The target was a CHAD domain-containing protein from an unclassified Streptomyces.

Target sequence: MRTGTVPDTPTPRAARWLGVVRPFLRPLVRPHRRPAPVGPSRAHQLRALVAVLDEAVAAQRPADEAVAACGEPGPPAHGAARCGVQSITLHRLRARLQDLRTTDPDLMTAQAHAARLLAYDLWMLRASMNLAFTARPVDRTEAARVRLNGLGRPADDLRRLRDTLRAELSEA

Starting binder sequence: PSLKEFLDLAEVAKELAEMFKKNGTDEFIDEWLKLVRKFFEKVGFPEDEIDELMEELEEIAYGDD

Computed backbone of the complex, before any changes:
């Protein structure tokens, strides 16, 4: 008759150690050395950046829908769960964006702009989750009206940035 | 996908699990865990690593303090 008995799972083998002991595995600050080797061509940098931006643009609608769900009057848990998974998605994309090796000044500017737009997305998702969990229904609706504007303009800016760079890639 | 990417995303998921432990119902946590597994599978991380992470997330989200 008892259901939901937690399986007798062994203590995860150093899972906290493996997952949270990143400083132990973190590389030391790189030694200073002679000028770095020649990096990828501008064309390669542009292709790499556009690839990440395509995914980032595709991620905007699901994230916007998750934010909107947190503002609905119904149970907040569904929206918060969707915001949670979208946060992981956007963290991945922002990390990939920041790991891109860009040396072209215009592409560095575009990369920085995209990173700011993704940071806004992540902020909005977190605000939505916080709202979904802490607010009484009346407080949540009122706060949503004032604070949760969705991803509208930042998502449009990201799309325009991607379109501009994609057009440049096609001309190359 | 890389080990570094997996560990970074796992850390984000664990932080969310801590948040949801405080505020979520079992039904909500189960729904979220399902979505997280689908995300990691879609990215293509190794199944063994995903299974291990999911066990950790359950332990965090359902564990007593």
């Amino acid at each position: 008759m008892r259901t939901g008995t937690v399986p007798d799972t062994p203590t995860p083998r150093a899972a906290r150690w493996l997952g949270v002991v990143r400083p132990f595995l973190r590389p030391l600050v790189r030694p200073h050395r002679r000028p770095a080797p020649v990096g990828p061509s501008r064309a390669h940098q542009l292709r790499a950046l556009v690839a990440v931006l395509d995914e980032a643009v595709a991620a905007q609608r699901p994230a916007d829908e998750a934010v909107a769900a947190c503002g609905e009057p119904g149970p907040p848990a569904h929206g918060a769960a969707r915001c949670g998974v979208q946060s992981i998605t956007l963290h991945r994309l922002r990390a990939r964006l920041q790991d891109l090796r860009t040396t072209d000044p215009d592409l560095m500017t575009a990369q920085a702009h995209a990173a700011r737009l993704l940071a806004y997305d992540l902020w909005m998702l977190r605000a939505s989750m916080n709202l979904a969990f802490t607010a009484r229904p009346v407080d949540r609706t009122e706060a949503a009206r004032v604070r949760l504007n969705g991803l509208g303009r930042p998502a449009d800016d990201l799309r325009r940035l991607r379109d501009t760079l994609r057009a440049e890639l096609s001309e190359a | 996908p890389s080990l570094k990417e997996f560990l970074d995303l796992a850390e984000v998921a664990k932080e969310l699990a801590e948040m949801f432990k405080k505020n979520g119902t079992d039904e909500f946590i189960d729904e979220w865990l399902k979505l997280v597994r689908k995300f990691f599978e879609k990215v293509g991380f190794p199944e063994d690593e995903i299974d291990e992470l999911m066990e950790e997330l359950e332990e965090i989200a359902y564990g007593d303090d």

All structures and outcomes below were computed rather than measured, and remain unverified predictions.

The first trial put alanine in place of the binder's Glu31, and the predicted effect on affinity was beneficial. In helix 2, the glutamate had rested against the target's Ala81, whereas alanine only grazed Ala81 and His78. A charged side chain may have been a needless burden beside that small nonpolar residue. This variant became the reference, the design on which further edits were made.

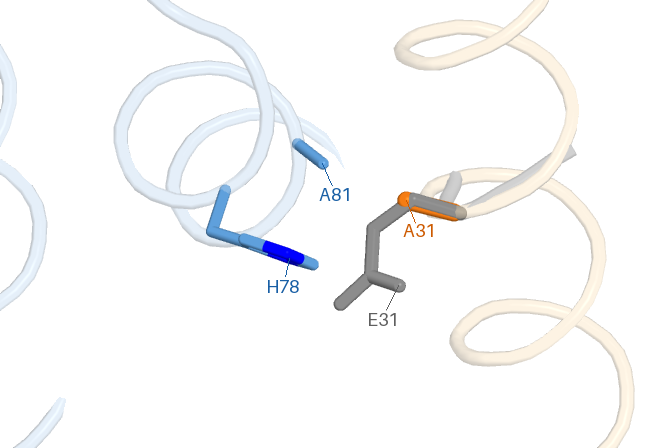
Alanine in place of Glu31 near the target's His78 and Ala81, with the old binder overlaid on the new pose (old side chain gray, new one orange, target residues blue). The close-ups each come from a single predicted structure, whose polar contacts are dashed; the text counts only contacts that most of the models share.

For asparagine in place of Leu9, the model expected binding to fall sharply. Leucine, in helix 1, had lain against the target's Ile88, His91 and Arg92. Asparagine lost His91, and its polar amide was probably a poor substitute for leucine's fitted hydrocarbon surface.

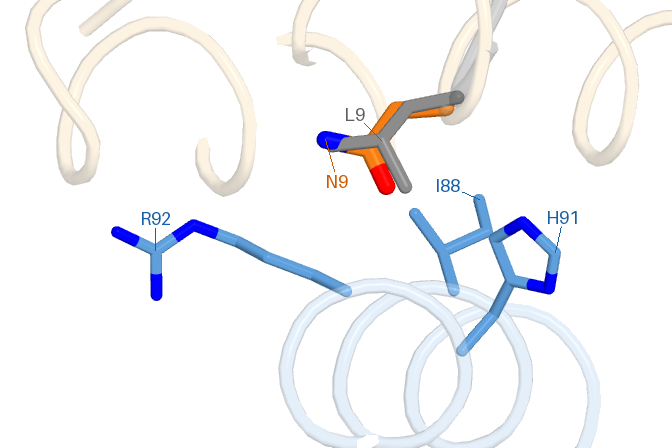
Asparagine in place of Leu9, with the target's Ile88, His91 and Arg92.

Introduced together, asparagines in place of Leu3 and Leu35 gave a severely compromised predicted affinity. Position 3 let go of the target's Arg13 and Trp17, while position 35 kept Val85 but lost Ala81 and Arg82. Both edits removed hydrophobic contact, so neither could be blamed alone.

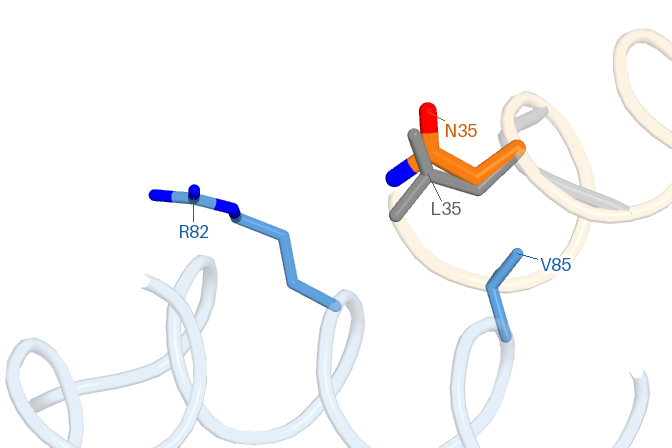
Asparagine in place of Leu35 near the target's Arg82 and Val85, with the old binder overlaid on the new pose.

As for isoleucine in place of Pro46, the binder ended up binding worse in the model. This loop proline had leaned on the target's Trp17. Isoleucine found no lasting partner, and the binder's Leu3 and Phe6 also left Trp17, suggesting that the rigid proline had helped organize this patch.

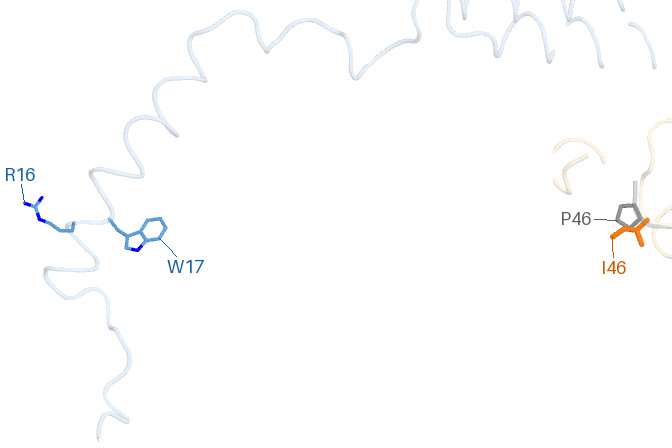
Isoleucine in place of Pro46, with the target's Arg16 and Trp17.

Methionine in place of Leu9 left a much weaker predicted binder. The model could not place it reliably, so no new contacts could be read. With asparagine also disfavored here, the site by the target's Ile88, His91 and Arg92 seemed to need leucine's branched shape as well as its hydrophobicity.

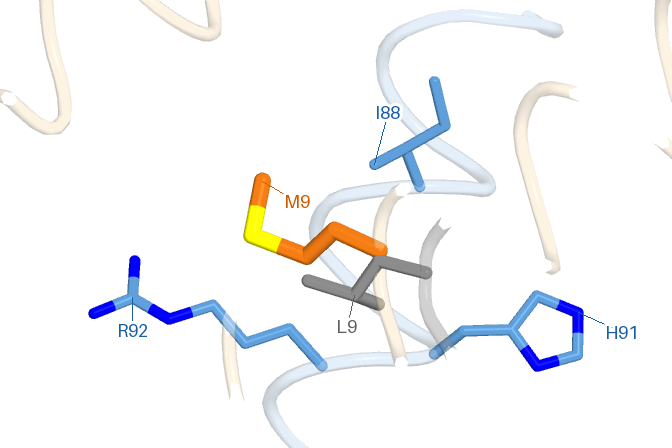
Methionine in place of Leu9, with the target's Ile88, His91 and Arg92.

Given isoleucine in place of Leu3 and serine in place of Glu5, the variant was expected to fall far short of the reference. In helix 1, Leu3 had touched the target's Arg13 and Trp17, and Glu5 had formed a salt bridge with its Arg92. Short, neutral serine could not supply that charge pairing, but the binding pose was uncertain and the edits could not be separated.

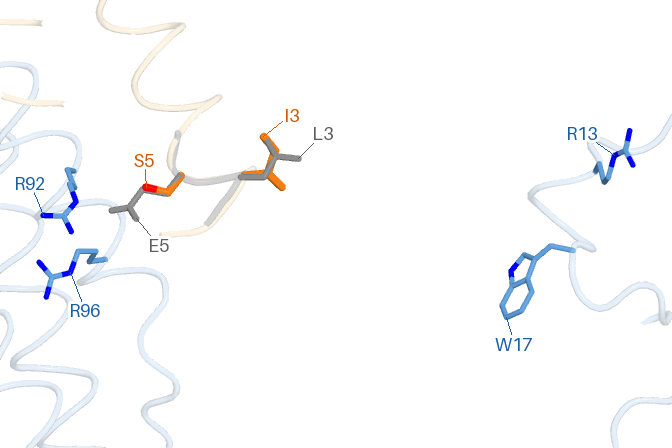
Isoleucine in place of Leu3 and serine in place of Glu5, with the target's Arg13, Trp17, Arg92 and Arg96.

With alanine in place of Leu35 and tyrosine in place of Phe39, the predicted effect on affinity was strongly detrimental. Alanine lost the target's Ala81 and Arg82 and only brushed Val85. Tyrosine retained Ile88, Thr89 and Arg92 but lost Val85. Together, the helix 2 edits probably left that hydrophobic valine poorly covered.

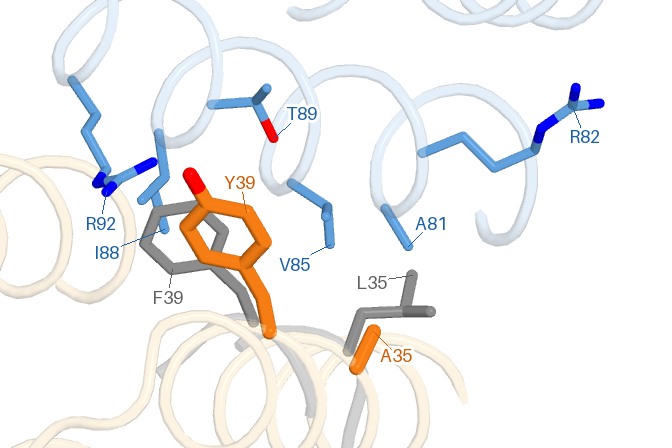
Alanine in place of Leu35 and tyrosine in place of Phe39, with the target's Ala81, Arg82, Val85, Ile88, Thr89 and Arg92.

For phenylalanine in place of Leu53, the model expected binding to fall. Neither side chain at this helix 3 position touched the target consistently, yet the binder's Leu3 and Phe6 lost the target's Trp17. The larger ring may have disturbed the binder's own packing.

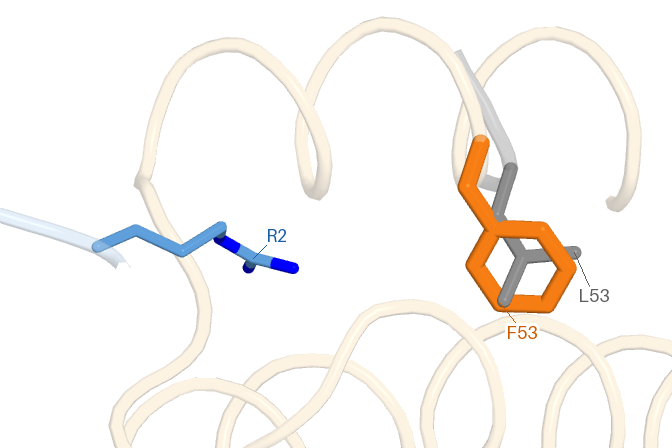
Phenylalanine in place of Leu53, with the target's Arg2.

Valine in place of Trp32, introduced with tyrosine in place of Phe45, greatly compromised the predicted affinity. Tryptophan had spanned the target's Ala81 and Gly84, but valine reached only Ala81. In the loop, position 45 left the target's Trp17 and merely skimmed Arg92. A glycine leaves room that a large ring can fill, although either edit could have caused the decline.

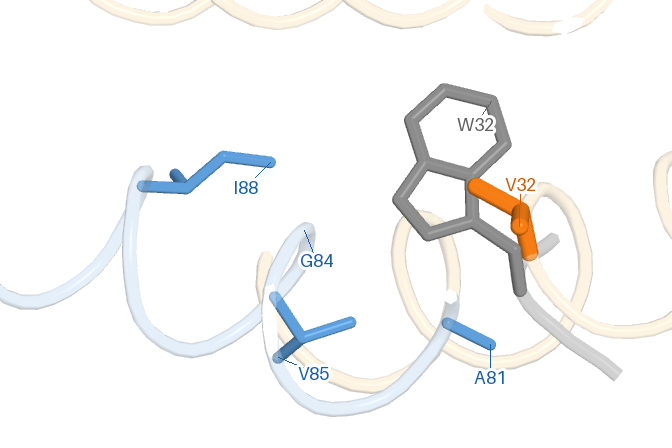
Valine in place of Trp32, with the target's Ala81, Gly84, Val85 and Ile88.

As for asparagine in place of the binder's Leu16, the variant ended up with poorer predicted binding. Leucine, in helix 1, had covered the target's Gly84, Ile88 and Met129. Asparagine instead formed hydrogen bonds to Ser87 and the Gly84 backbone, which apparently did not repay the lost hydrophobic contact and the cost of stripping water from an amide.

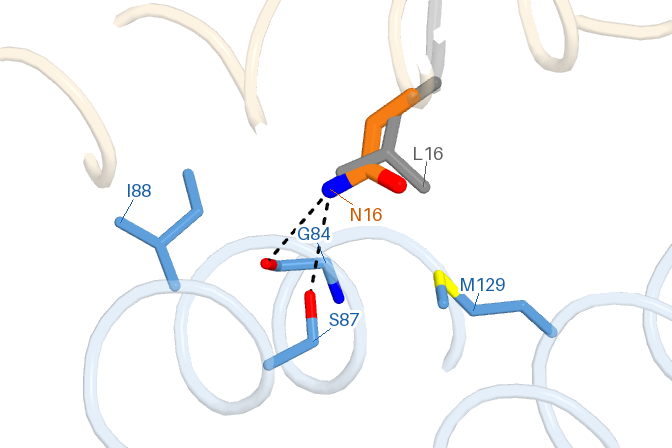
Asparagine in place of Leu16, with the target's Gly84, Ser87, Ile88 and Met129.

Alanine in place of Val12 and asparagine in place of Gly24 left the binder much weaker in the model. Val12, in helix 1, had met the target's His91, and Gly24, in a loop, had lightly touched its Phe133. No dependable pose emerged, so a smaller contact surface and a strained loop both remained possible causes.

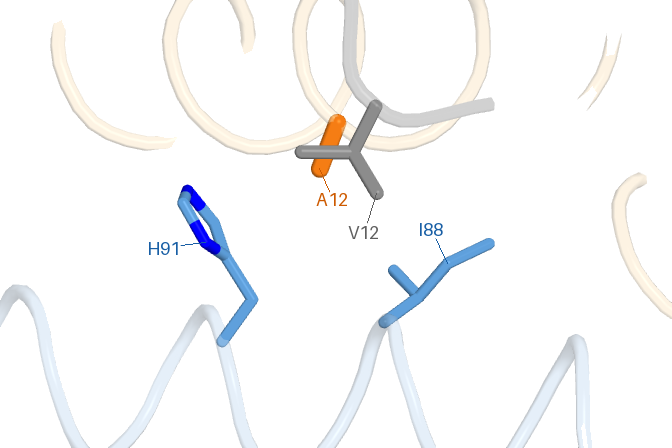
Alanine in place of Val12, with the target's Ile88 and His91.

Given leucine in place of Glu49, the variant was expected to roughly equal the reference. Salt bridges from this helix 3 glutamate to the target's Arg13 and Arg16 disappeared, as did contacts from the binder's Leu3 and Phe6 to Trp17, while the binder's Met19 gained the target's Phe133. Those bridges apparently contributed little overall. The reference stayed unchanged.

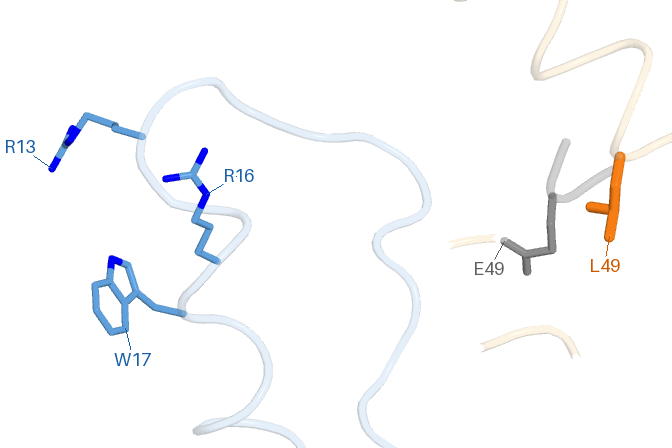
Leucine in place of Glu49, with the target's Arg13, Arg16 and Trp17.

The predicted effect of tyrosine in place of Phe6 was strongly detrimental. This helix 1 position lost the target's Trp17, and the binder's Leu9 lost the target's His91. Since the Trp17 contact had just proved dispensable, its loss was an incomplete explanation; the added hydroxyl may have unsettled the helix.

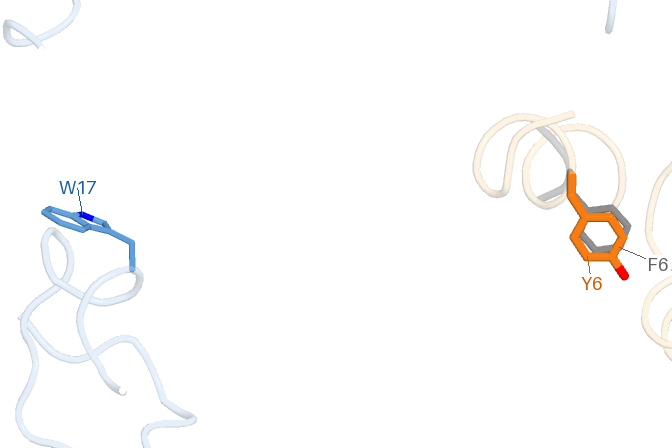
Tyrosine in place of Phe6, with the target's Trp17.

For phenylalanine in place of Val12 together with leucine in place of Glu49, the model expected binding to rise. Where valine had touched only the target's His91, the ring also reached Ser87 and Ile88. The binder's Asp8 gained a hydrogen bond to His91, and its Met19 met the target's Arg126 and Met129. Leu49 again gave up the salt bridges and had been neutral alone, so the gain probably came from phenylalanine filling the site more fully. Both edits entered the reference.

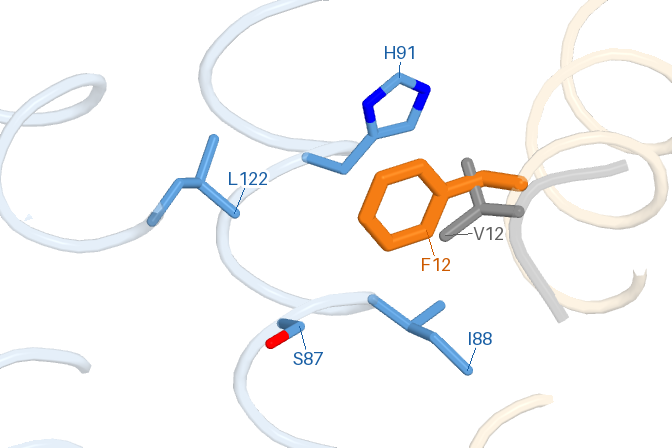
Phenylalanine in place of Val12, with the target's Ser87, Ile88, His91 and Leu122.

Introduced into this reference, glutamine in place of Phe28 gave an improved predicted affinity. In helix 2, the ring had contacted the target's Ala77, Ala80, Ala81 and Phe133. Glutamine kept Ala77 and Phe133 and added a hydrogen bond to the Ala132 backbone. Meanwhile the binder's Phe20 took over Ala80 and its Met19 reached Phe133. The polar edit probably paid because its amide found a partner while much of the nonpolar contact survived. It was carried forward.

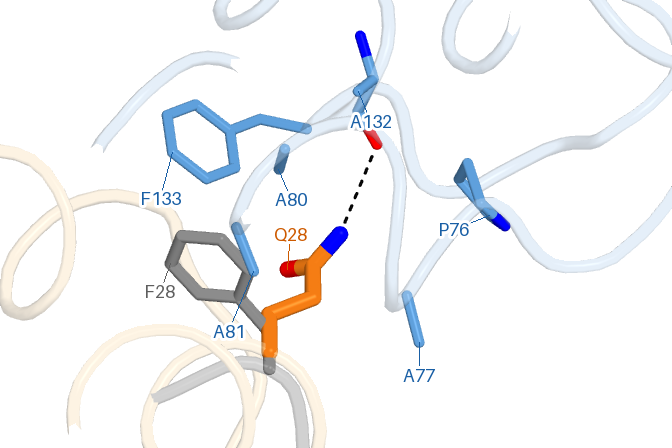
Glutamine in place of Phe28, with the target's Pro76, Ala77, Ala80, Ala81, Ala132 and Phe133.

As for arginine in place of Met19, the binder was predicted to bind about as well as before. This helix 1 position lost the target's Met129 and Phe133 and stayed against Arg126, bringing like charges together. The contacts did not explain why this was tolerated. Methionine was retained.

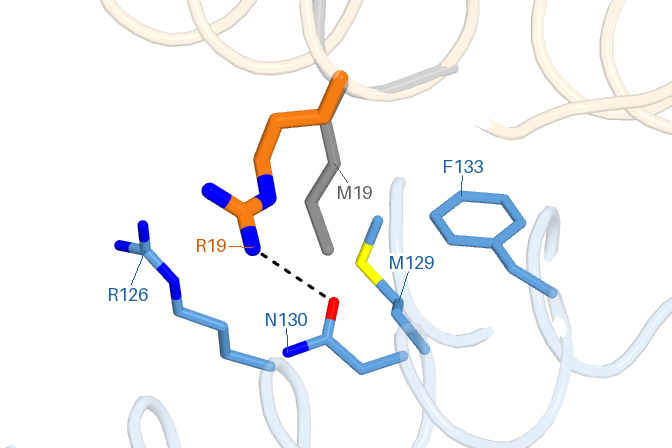
Arginine in place of Met19, with the target's Arg126, Met129, Asn130 and Phe133.

Isoleucine in place of Val43 left an about equally good binder in the model. Both helix 2 side chains lay against the target's Arg92, so the extra carbon apparently added nothing useful, and valine stayed.

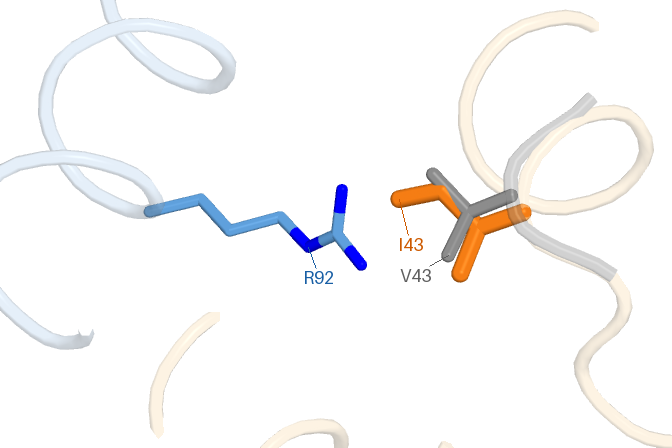
Isoleucine in place of Val43, with the target's Arg92.

The best design overall therefore carried Phe12, Gln28, Ala31 and Leu49. It was predicted to bind far better than the starting binder, with a confidently modelled interface.

Final binder sequence: PSLKEFLDLAEFAKELAEMFKKNGTDEQIDAWLKLVRKFFEKVGFPEDLIDELMEELEEIAYGDD

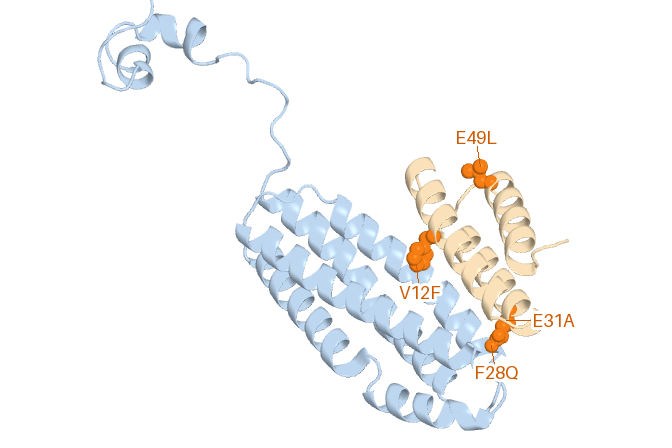
The final complex, with the target pale blue, the binder pale orange and the side chains that differ from the start as orange spheres.

The predictions favored a mostly hydrophobic face on binder helices 1 and 2, covering the target from Ala77 to Arg92 and around Met129 and Phe133. Single edits supported leucine at binder positions 9 and 16, and the paired trial pointed to an aromatic ring at 12, against the target's Ser87, Ile88 and His91. The binder's Trp32, Leu35 and Phe39 covered the target's Gly84 and Val85, though they were only altered in pairs of edits, while Phe20 and Val36 went untested.

Polar groups suited positions with a partner and neighboring nonpolar cover: the binder's Glu5 with the target's Arg92, Asp8 with His91, and Gln28 with the Ala132 backbone. Position 31 preferred alanine to glutamate, and positions 19, 43 and 49 tolerated the substitutions tried. The predictions argued against trading central leucines for asparagine, even for new hydrogen bonds, and against assuming that similar side chains are interchangeable, as at Leu9 and Phe6. They also favored keeping Phe6, Pro46 and Leu53, which may support the binder's shape despite having no steady target contact in the final design.